# Nanobody mutations against a RelE/StbE family toxin

Target, an addiction module toxin of the RelE/StbE family from Thermotogae: MGMSYRIEFTTAAQKEYNKLDRTVQKRIDKAFLNLIDHYNGDKNVPRPDVKILTGKYYGLLRLRVGDYRVIFKLQNNTFVILVIHIIKRGDAYKK

Starting nanobody (VHH): EVQLLESGGGLVQPGGSLRLSCAASGFTFSDYQMSWVRQAPGKGPEWVSGIRGNGLIIYYADSVKGRFTISRDNSKNTLYLQMNSLRAEDTAVYYCARASEYNFGNYFDYRGQGTLVTVSS

The two are predicted to dock like this:
Amino acid sequence: MGMSYRIEFTTAAQKEYNKLDRTVQKRIDKAFLNLIDHYNGDKNVPRPDVKILTGKYYGLLRLRVGDYRVIFKLQNNTFVILVIHIIKRGDAYKK
Amino acid sequence: EVQLLESGGGLVQPGGSLRLSCAASGFTFSDYQMSWVRQAPGKGPEWVSGIRGNGLIIYYADSVKGRFTISRDNSKNTLYLQMNSLRAEDTAVYYCARASEYNFGNYFDYRGQGTLVTVSS
């Protein structure tokens, strides 16, 4: 039984990701792999910096990666970590 | 030399399914992002889906999301596209493409010869 979470993107998040320079993309990719291992139940990986969001973002989660915030949703039935937004700190309140 | 060989195309009715395969050789498959790109008659190429080298970070065009599933088996150097709920507008030649690791979509350095998918009632 090889069920494993994977990262998928909304159209908006995919565009946001592609605009980042390559160094930032590499850092976020490493954080995504750690997040996958965490939700697959690997207890030997660093705990991801995840916060449960409330209010207007109810049902969503936030992963912190340096100056960036990755807003995502867990789709447990399909084992998908769906990335909704990638926001640089200081830009979040403009949404 | 880099080789990409697509297979699995054919004629199918609307609502049907097909599974495409792409056999890769001549490079370290797991080091590269792979993509499916399609070209309908009389139209330019359209990026369909992409998958990172480790198989865990996946992208879809909005037109296929929820219907198509990209996957790869790095032990067999093979890329797959499962196409469900096919529509007439999915009719195209489908190409397997090797892409830059950190960019999505239409940016690629090698592609195969393509496999024809025809969706017709």
């Amino acid at each position: 039984m090889g069920m494993s979470y994977r990262i998928e993107f909304t159209t908006a998040a995919q565009k946001e990701y592609n605009k980042l320079d390559r160094t930032v993309q590499k850092r976020i990719d490493k954080a995504f792999l750690n997040l996958i291992d965490h939700y697959n139940g690997d207890k030997n990986v660093p705990r991801p910096d995840v916060k449960i969001l409330t209010g207007k973002y109810y049902g969503l989660l936030r992963l912190r990666v340096g100056d960036y915030r990755v807003i995502f949703k867990l789709q447990n039935n399909t084992f998908v970590i769906l990335v909704i937004h990638i926001i640089k700190r200081g830009d979040a309140y403009k949404k | 030399e880099v080789q990409l060989l697509e297979s699995g195309g054919g004629l199918v009715q609307p609502g049907g399914s097909l599974r495409l395969s792409c056999a890769a050789s001549g490079f370290t498959f797991s080091d590269y992002q792979m993509s499916w790109v399609r070209q309908a008659p009389g139209k330019g190429p359209e990026w369909v889906s992409g998958i990172r080298g480790n198989g865990l970070i996946i992208y879809y065009a909005d037109s296929v999301k929820g219907r198509f599933t990209i996957s790869r088996d790095n032990s067999k150097n093979t890329l797959y596209l499962q196409m469900n709920s096919l529509r007439a507008e999915d009719t195209a030649v489908y190409y397997c493409a090797r892409a830059s690791e950190y960019n999505f979509g239409n940016y690629f350095d090698y592609r195969g010869q393509g496999t024809l998918v025809t969706v017709s009632s």

The site covered a target strand, Arg6 to Phe9, and the helical surface between Thr11 and Ile36. The nanobody's CDR2 lay along the strand and reached across to target Tyr17 and Asp29, while CDR3 met the helices and framework residues touched the target around Glu8 to Thr11.

All structures and all gains or losses in binding were computed, and none was checked by experiment. Numbering is sequential along each chain rather than by an antibody scheme. Every mutation was in the binder, and each mutant was compared with the incumbent, the best design up to that point.

## 1. Ile58Pro

Ile58Pro, in CDR2, lowered predicted affinity. Ile58 had rested against target Arg6 and formed a backbone hydrogen bond with target Ile7, whereas the mutant could not be placed reliably. Proline lacks an amide hydrogen and restricts the backbone, so it probably disrupted this strand pairing.

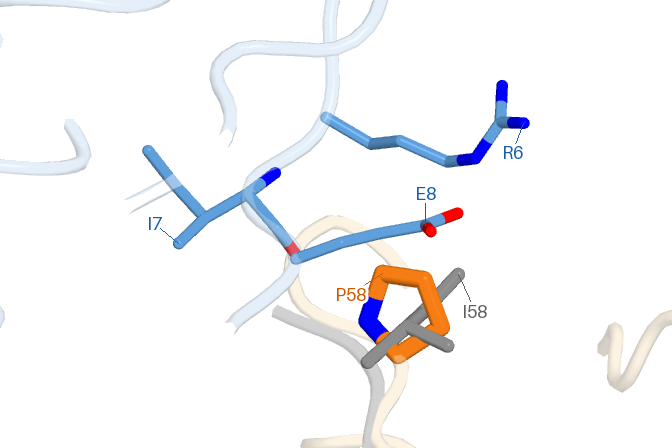
Ile58Pro laid onto the earlier pose, with the old side chain gray, the new one orange, and target Arg6, Ile7 and Glu8 blue. These views use one predicted model apiece and draw its polar contacts as dashes; the text counts only contacts that most of the models share.

## 2. Arg52Leu

The CDR2 mutant Arg52Leu was predicted to bind more weakly. Arg52 had formed a salt bridge with target Asp29 and had both hydrogen-bonded to and leaned on target Tyr17. The mutant gave no dependable pose. Leucine can supply neither polar interaction, a likely reason for the decline.

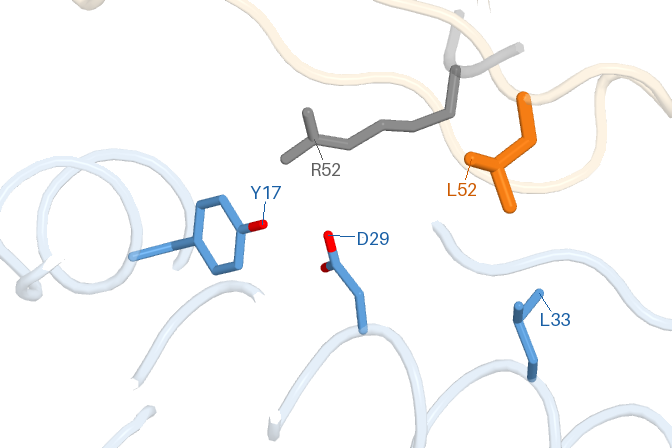
Arg52Leu with target Tyr17, Asp29 and Leu33.

## 3. Arg52Phe

With Arg52Phe, predicted affinity fell. An aromatic ring could in principle pack against target Tyr17, but it has no charge to offer target Asp29. Although the binding geometry was uncertain, the result suggested that hydrophobic bulk could not replace arginine's polar contacts.

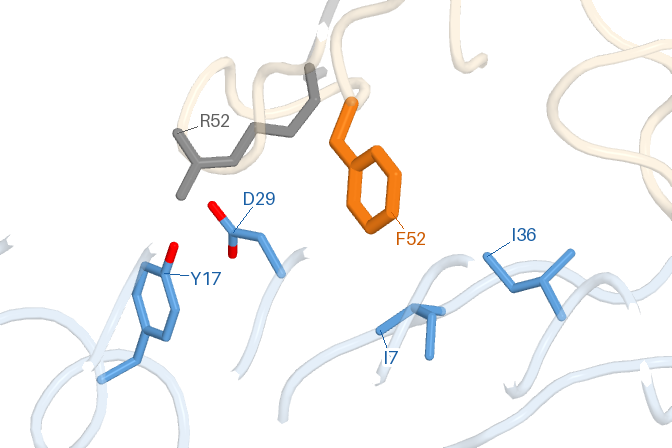
Arg52Phe with target Ile7, Tyr17, Asp29 and Ile36.

## 4. Arg52Lys

Arg52Lys raised predicted affinity and became the incumbent. Lysine kept the hydrogen bond to target Tyr17 and the salt bridge to target Asp29, though it no longer packed against the tyrosine. Binder Leu56 and Ile58 also lost their packing on target Leu33 and Arg6, respectively. The contacts alone did not explain the gain; perhaps the smaller charged group fitted more easily.

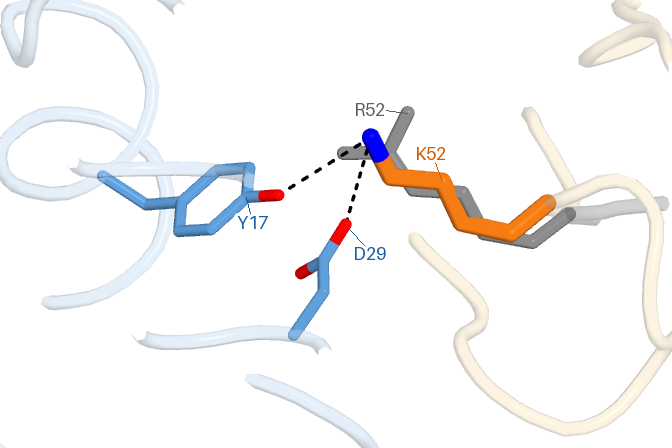
Arg52Lys beside target Tyr17 and Asp29.

## 5. Leu56Asp

Leu56Asp, in CDR2, made the nanobody far less likely to bind, by the model. Leu56 had paired its backbone with target Ile7 and set its side chain against target Ile36. No trustworthy pose emerged for the mutant. Pressing a carboxylate onto this nonpolar patch would probably strip away its water with little in return.

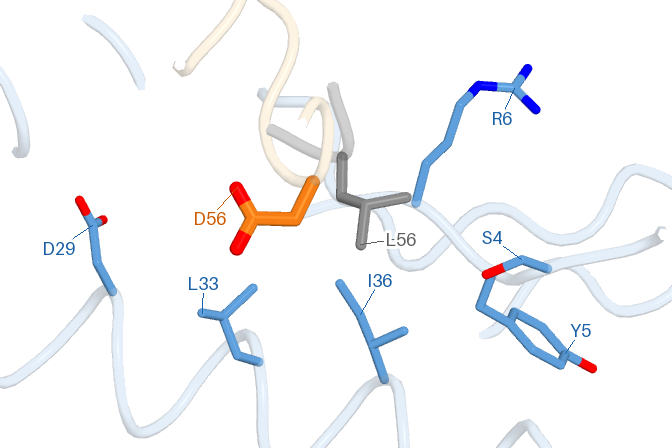
Leu56Asp laid onto the earlier pose, with target Ser4, Tyr5, Arg6, Asp29, Leu33 and Ile36.

## 6. Tyr59His

Tyr59His, in CDR2, left predicted affinity about unchanged and was not kept. In the incumbent, Tyr59 lay against target Phe9, Gln14 and Tyr17. Histidine retained the aromatic partners and lost Gln14, suggesting that a smaller ring could provide most of the useful packing.

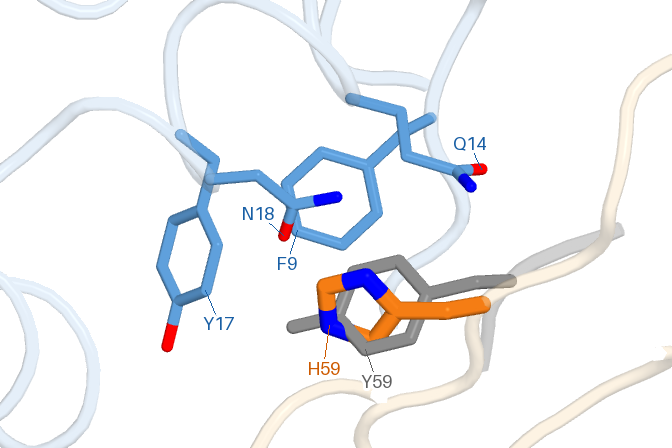
Tyr59His with target Phe9, Gln14, Tyr17 and Asn18.

## 7. Ser100Asp

The CDR3 mutant Ser100Asp was predicted to bind more tightly, and Asp100 joined Lys52 in the incumbent. Ser100 had hydrogen-bonded to target Arg22 in the starting design but had no stable partner by this stage. Aspartate formed a salt bridge with that arginine, a plausible source of the gain. Binder Leu56 and Ile58 also regained their packing against target Leu33 and Arg6.

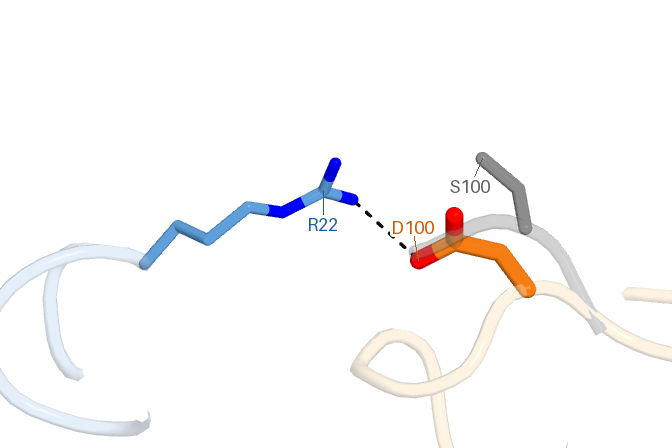
Ser100Asp beside target Arg22.

## 8. Tyr102Leu

Predicted affinity fell sharply with Tyr102Leu in CDR3. Tyr102 had spanned target Arg22, Gln25 and Lys26; leucine lost Gln25, although its backbone gained a hydrogen bond to Arg22. CDR2 also lost packing against target Tyr17, Leu33 and Arg6. A broad ring may suit these long side chains better than a short, branched group.

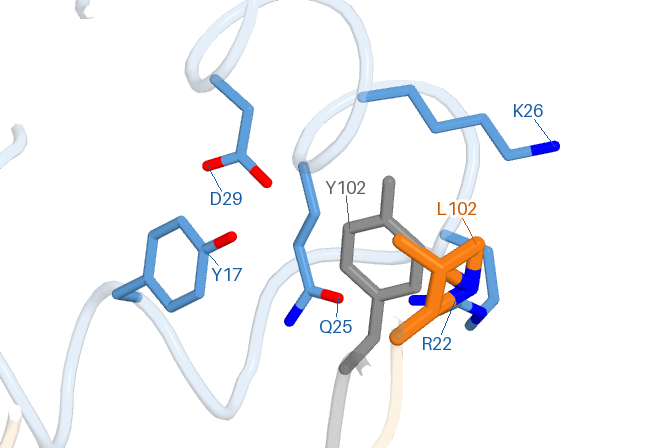
Tyr102Leu with target Tyr17, Arg22, Gln25, Lys26 and Asp29.

## 9. Lys52Arg/Asp100Ser/Phe108Tyr

Lys52Arg/Asp100Ser/Phe108Tyr was predicted to bind much more weakly. Arg52 kept the salt bridge to target Asp29 but lost lysine's packing there and its contacts with target Tyr17. Ser100 gave up the bridge to target Arg22, and binder Tyr102 parted from target Gln25. CDR3 position 108 had no persistent contact in either form. Undoing both earlier gains probably mattered, but the individual effects could not be separated.

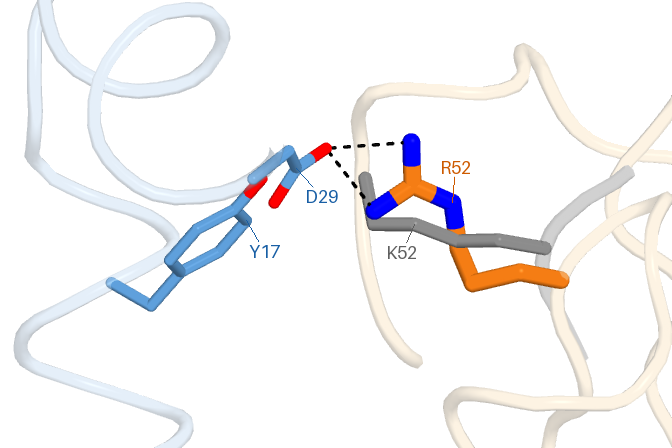
Lys52Arg with target Tyr17 and Asp29.

## 10. Ile57Lys

Ile57Lys, in CDR2, caused a large fall in predicted affinity. Ile57 had nestled among target Ile7, Phe9, Asp29 and Phe32, a mostly hydrophobic pocket between strand and helix. The mutant had no convincing placement. Burying a charge there probably cost more than any attraction to Asp29 could repay.

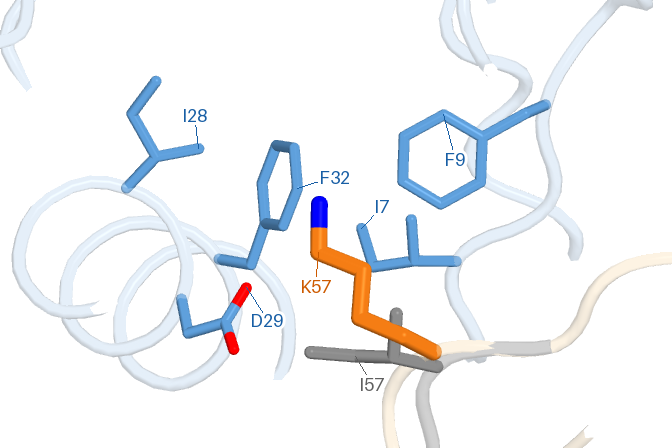
Ile57Lys laid onto the earlier pose, with target Ile7, Phe9, Ile28, Asp29 and Phe32.

## 11. Ile58Lys

By the model, Ile58Lys was far less likely to bind. Ile58 had packed against target Arg6 and Glu8. Lysine preserved the backbone bond to target Ile7 but lost Glu8 and brought its positive charge close to Arg6, making repulsion a likely cause. Binder Leu56 and Ile57 lost contact with target Leu33 and Asp29, respectively, while binder Phe104 gained packing against target Asn18.

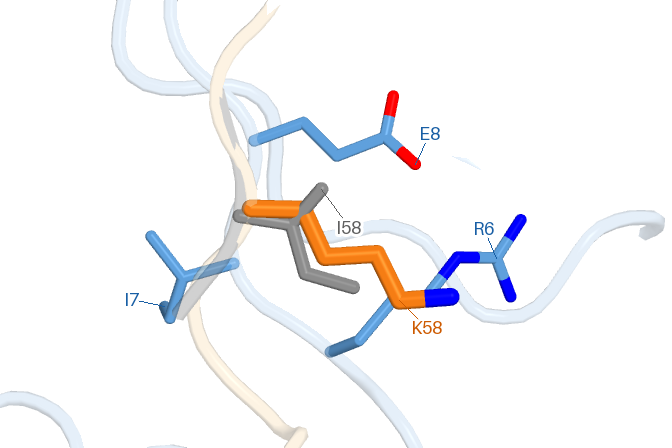
Ile58Lys beside target Arg6, Ile7 and Glu8.

## 12. Lys52Trp/Ile57Val/Tyr102Asn

With Lys52Trp/Ile57Val/Tyr102Asn, predicted affinity dropped steeply. The modelled complex was too uncertain to assign new contacts. The mutations removed the charge that had paired with target Asp29, shortened the side chain in the hydrophobic pocket, and took away the ring lying on target Arg22, Gln25 and Lys26. Any of these could have contributed.

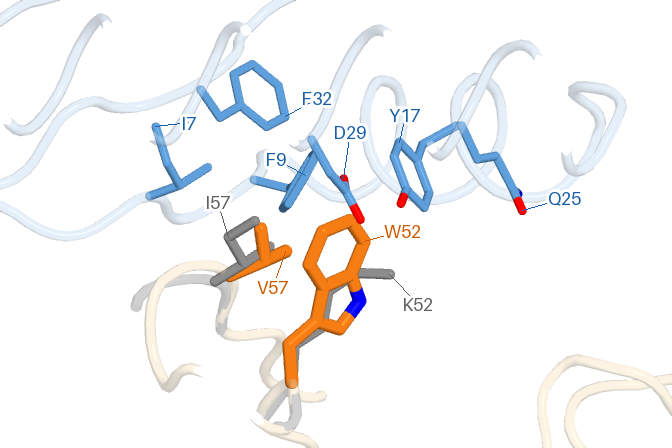
Ile57Val and Lys52Trp laid onto the earlier pose, with target Ile7, Phe9, Tyr17, Gln25, Asp29 and Phe32.

## 13. Tyr102Met

Tyr102Met was predicted to bind far more weakly. Methionine touched target Arg22, Gln25 and Lys26 just as tyrosine had, and the only loss was the packing of binder Lys52 against target Asp29. The contacts therefore explained little. Together with Tyr102Leu, the result suggested that tyrosine's rigid ring or hydroxyl offered something that aliphatic chains lacked.

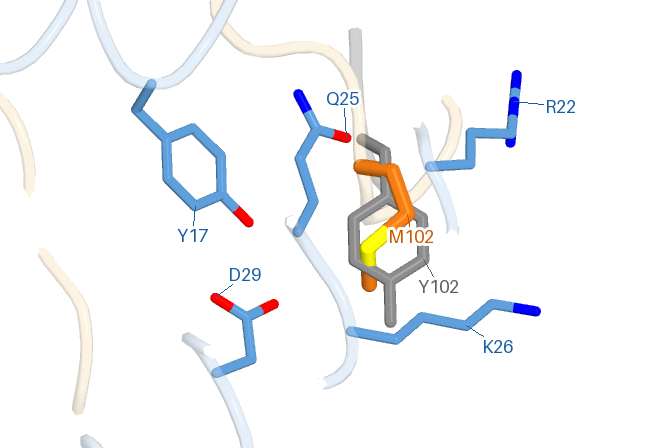
Tyr102Met with target Tyr17, Arg22, Gln25, Lys26 and Asp29.

## 14. Gln33Ala/Leu56Val/Phe104Leu

Predicted affinity rose sharply with Gln33Ala/Leu56Val/Phe104Leu, and all three mutations entered the incumbent. In CDR3, Phe104 had held only a backbone hydrogen bond to target Asn18. Leu104 kept it, added another to target Gln14, and packed against target Phe9, Gln14, Tyr17 and Asn18.

Val56 retained the backbone bond to target Ile7 and the contact with Ile36 but no longer reached target Leu33. Binder position 33, in CDR1, had no lasting contact before or after, and binder Lys52 lost its packing against target Tyr17. A better fit of leucine against the helix was a plausible explanation, but none of these mutations was tested alone.

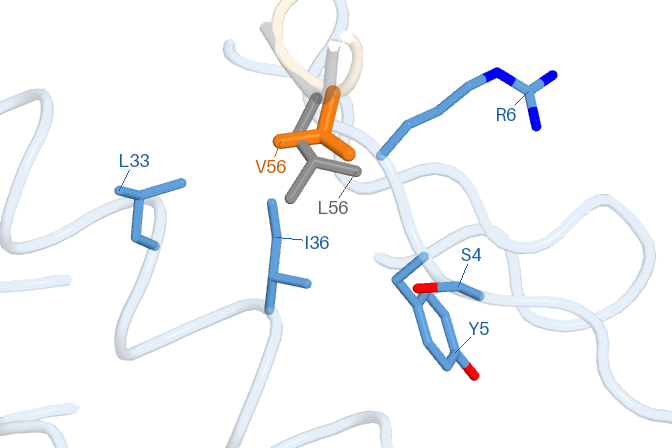
Leu56Val with target Ser4, Tyr5, Arg6, Leu33 and Ile36.

## 15. Lys52Gly/Val56Leu/Asn106Glu

Lys52Gly/Val56Leu/Asn106Glu was much less likely to bind, according to the model, and yielded no reliable pose. Glycine removed the side chain that had engaged target Tyr17 and Asp29. Leucine had been accommodated at position 56 in earlier incumbents, and Asn106 in CDR3 had only grazed target Asn18. Losing Lys52 was thus a reasonable suspect, though its effect was not isolated.

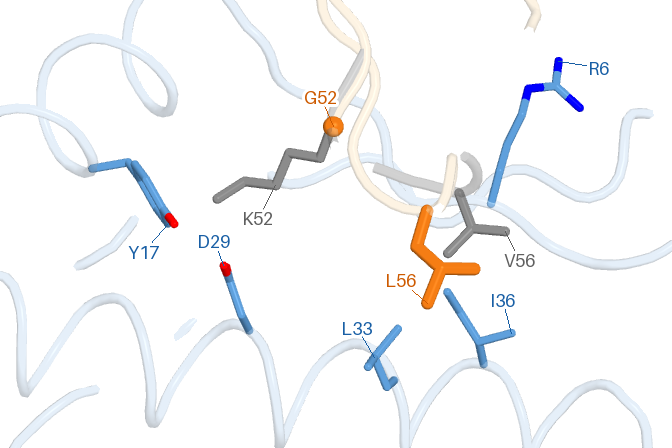
Val56Leu and Lys52Gly laid onto the earlier pose, with target Arg6, Tyr17, Asp29, Leu33 and Ile36.

## 16. Lys52Arg

On its own, Lys52Arg greatly lowered predicted affinity. Arginine hydrogen-bonded to and packed against target Tyr17 but lost lysine's hold on target Asp29. Binder Tyr102 and Leu104 lost backbone hydrogen bonds to target Gln25 and Gln14, and Leu104 left target Phe9. The salt bridge from binder Asp100 to target Arg22, absent in the incumbent, returned. Positive charge alone appeared insufficient at position 52, where the bulkier guanidinium group may have unsettled CDR3.

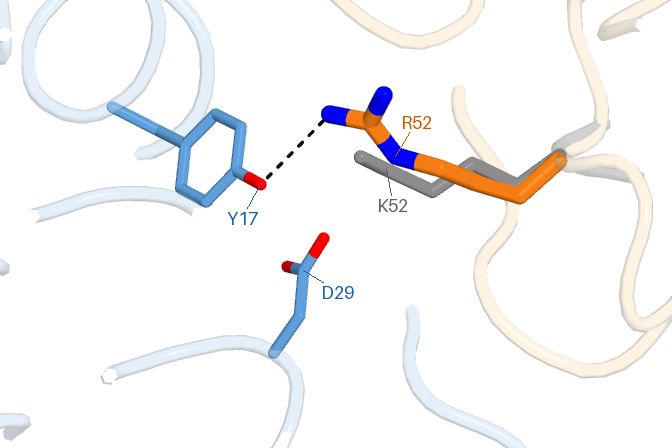
Lys52Arg beside target Tyr17 and Asp29.

## 17. Ile58Val

Ile58Val made no appreciable difference to predicted affinity, and the incumbent stayed. Valine reproduced isoleucine's packing against target Arg6 and Glu8 and its backbone bond to target Ile7. Both residues are uncharged, beta-branched and well suited to strands, which probably made them interchangeable here.

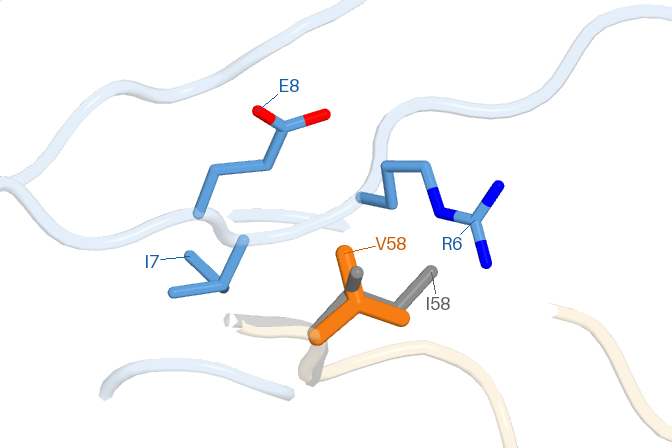
Ile58Val with target Arg6, Ile7 and Glu8.

## The final design and the target's preferences

The best design was mutant 14, carrying Gln33Ala/Arg52Lys/Leu56Val/Ser100Asp/Phe104Leu relative to the start. It was predicted to bind far more tightly than the starting nanobody, and its interface was modelled with confidence.

Final sequence: EVQLLESGGGLVQPGGSLRLSCAASGFTFSDYAMSWVRQAPGKGPEWVSGIKGNGVIIYYADSVKGRFTISRDNSKNTLYLQMNSLRAEDTAVYYCARADEYNLGNYFDYRGQGTLVTVSS

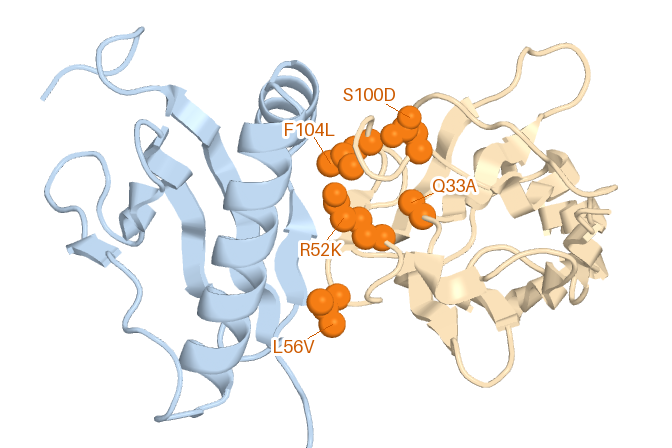
The whole final complex, with the target pale blue, the binder pale orange, and side chains that differ from the start as orange spheres.

The predictions favored a CDR2 whose backbone paired with target Ile7 through positions 56 and 58. Its preferred side chains were nonpolar: valine or leucine at 56, isoleucine in the pocket at 57, and isoleucine or valine at 58. Tyrosine and histidine served about equally at 59. At 52, lysine linking target Tyr17 and Asp29 was the best residue tried. Framework Trp47, Tyr60, Asp62 and Lys65 added contacts but were never varied.

In CDR3, the predictions favored tyrosine at 102 across the target helix. Leucine at 104 packed broadly, although its benefit was seen only in combination. Aspartate was preferred to serine at 100, even though its salt bridge to target Arg22 did not persist in the final model. The changes to avoid, by these predictions, were aspartate at 56, lysine at 57 or 58, proline in the paired strand, hydrophobic residues or a return to arginine at 52, and aliphatic replacements for Tyr102.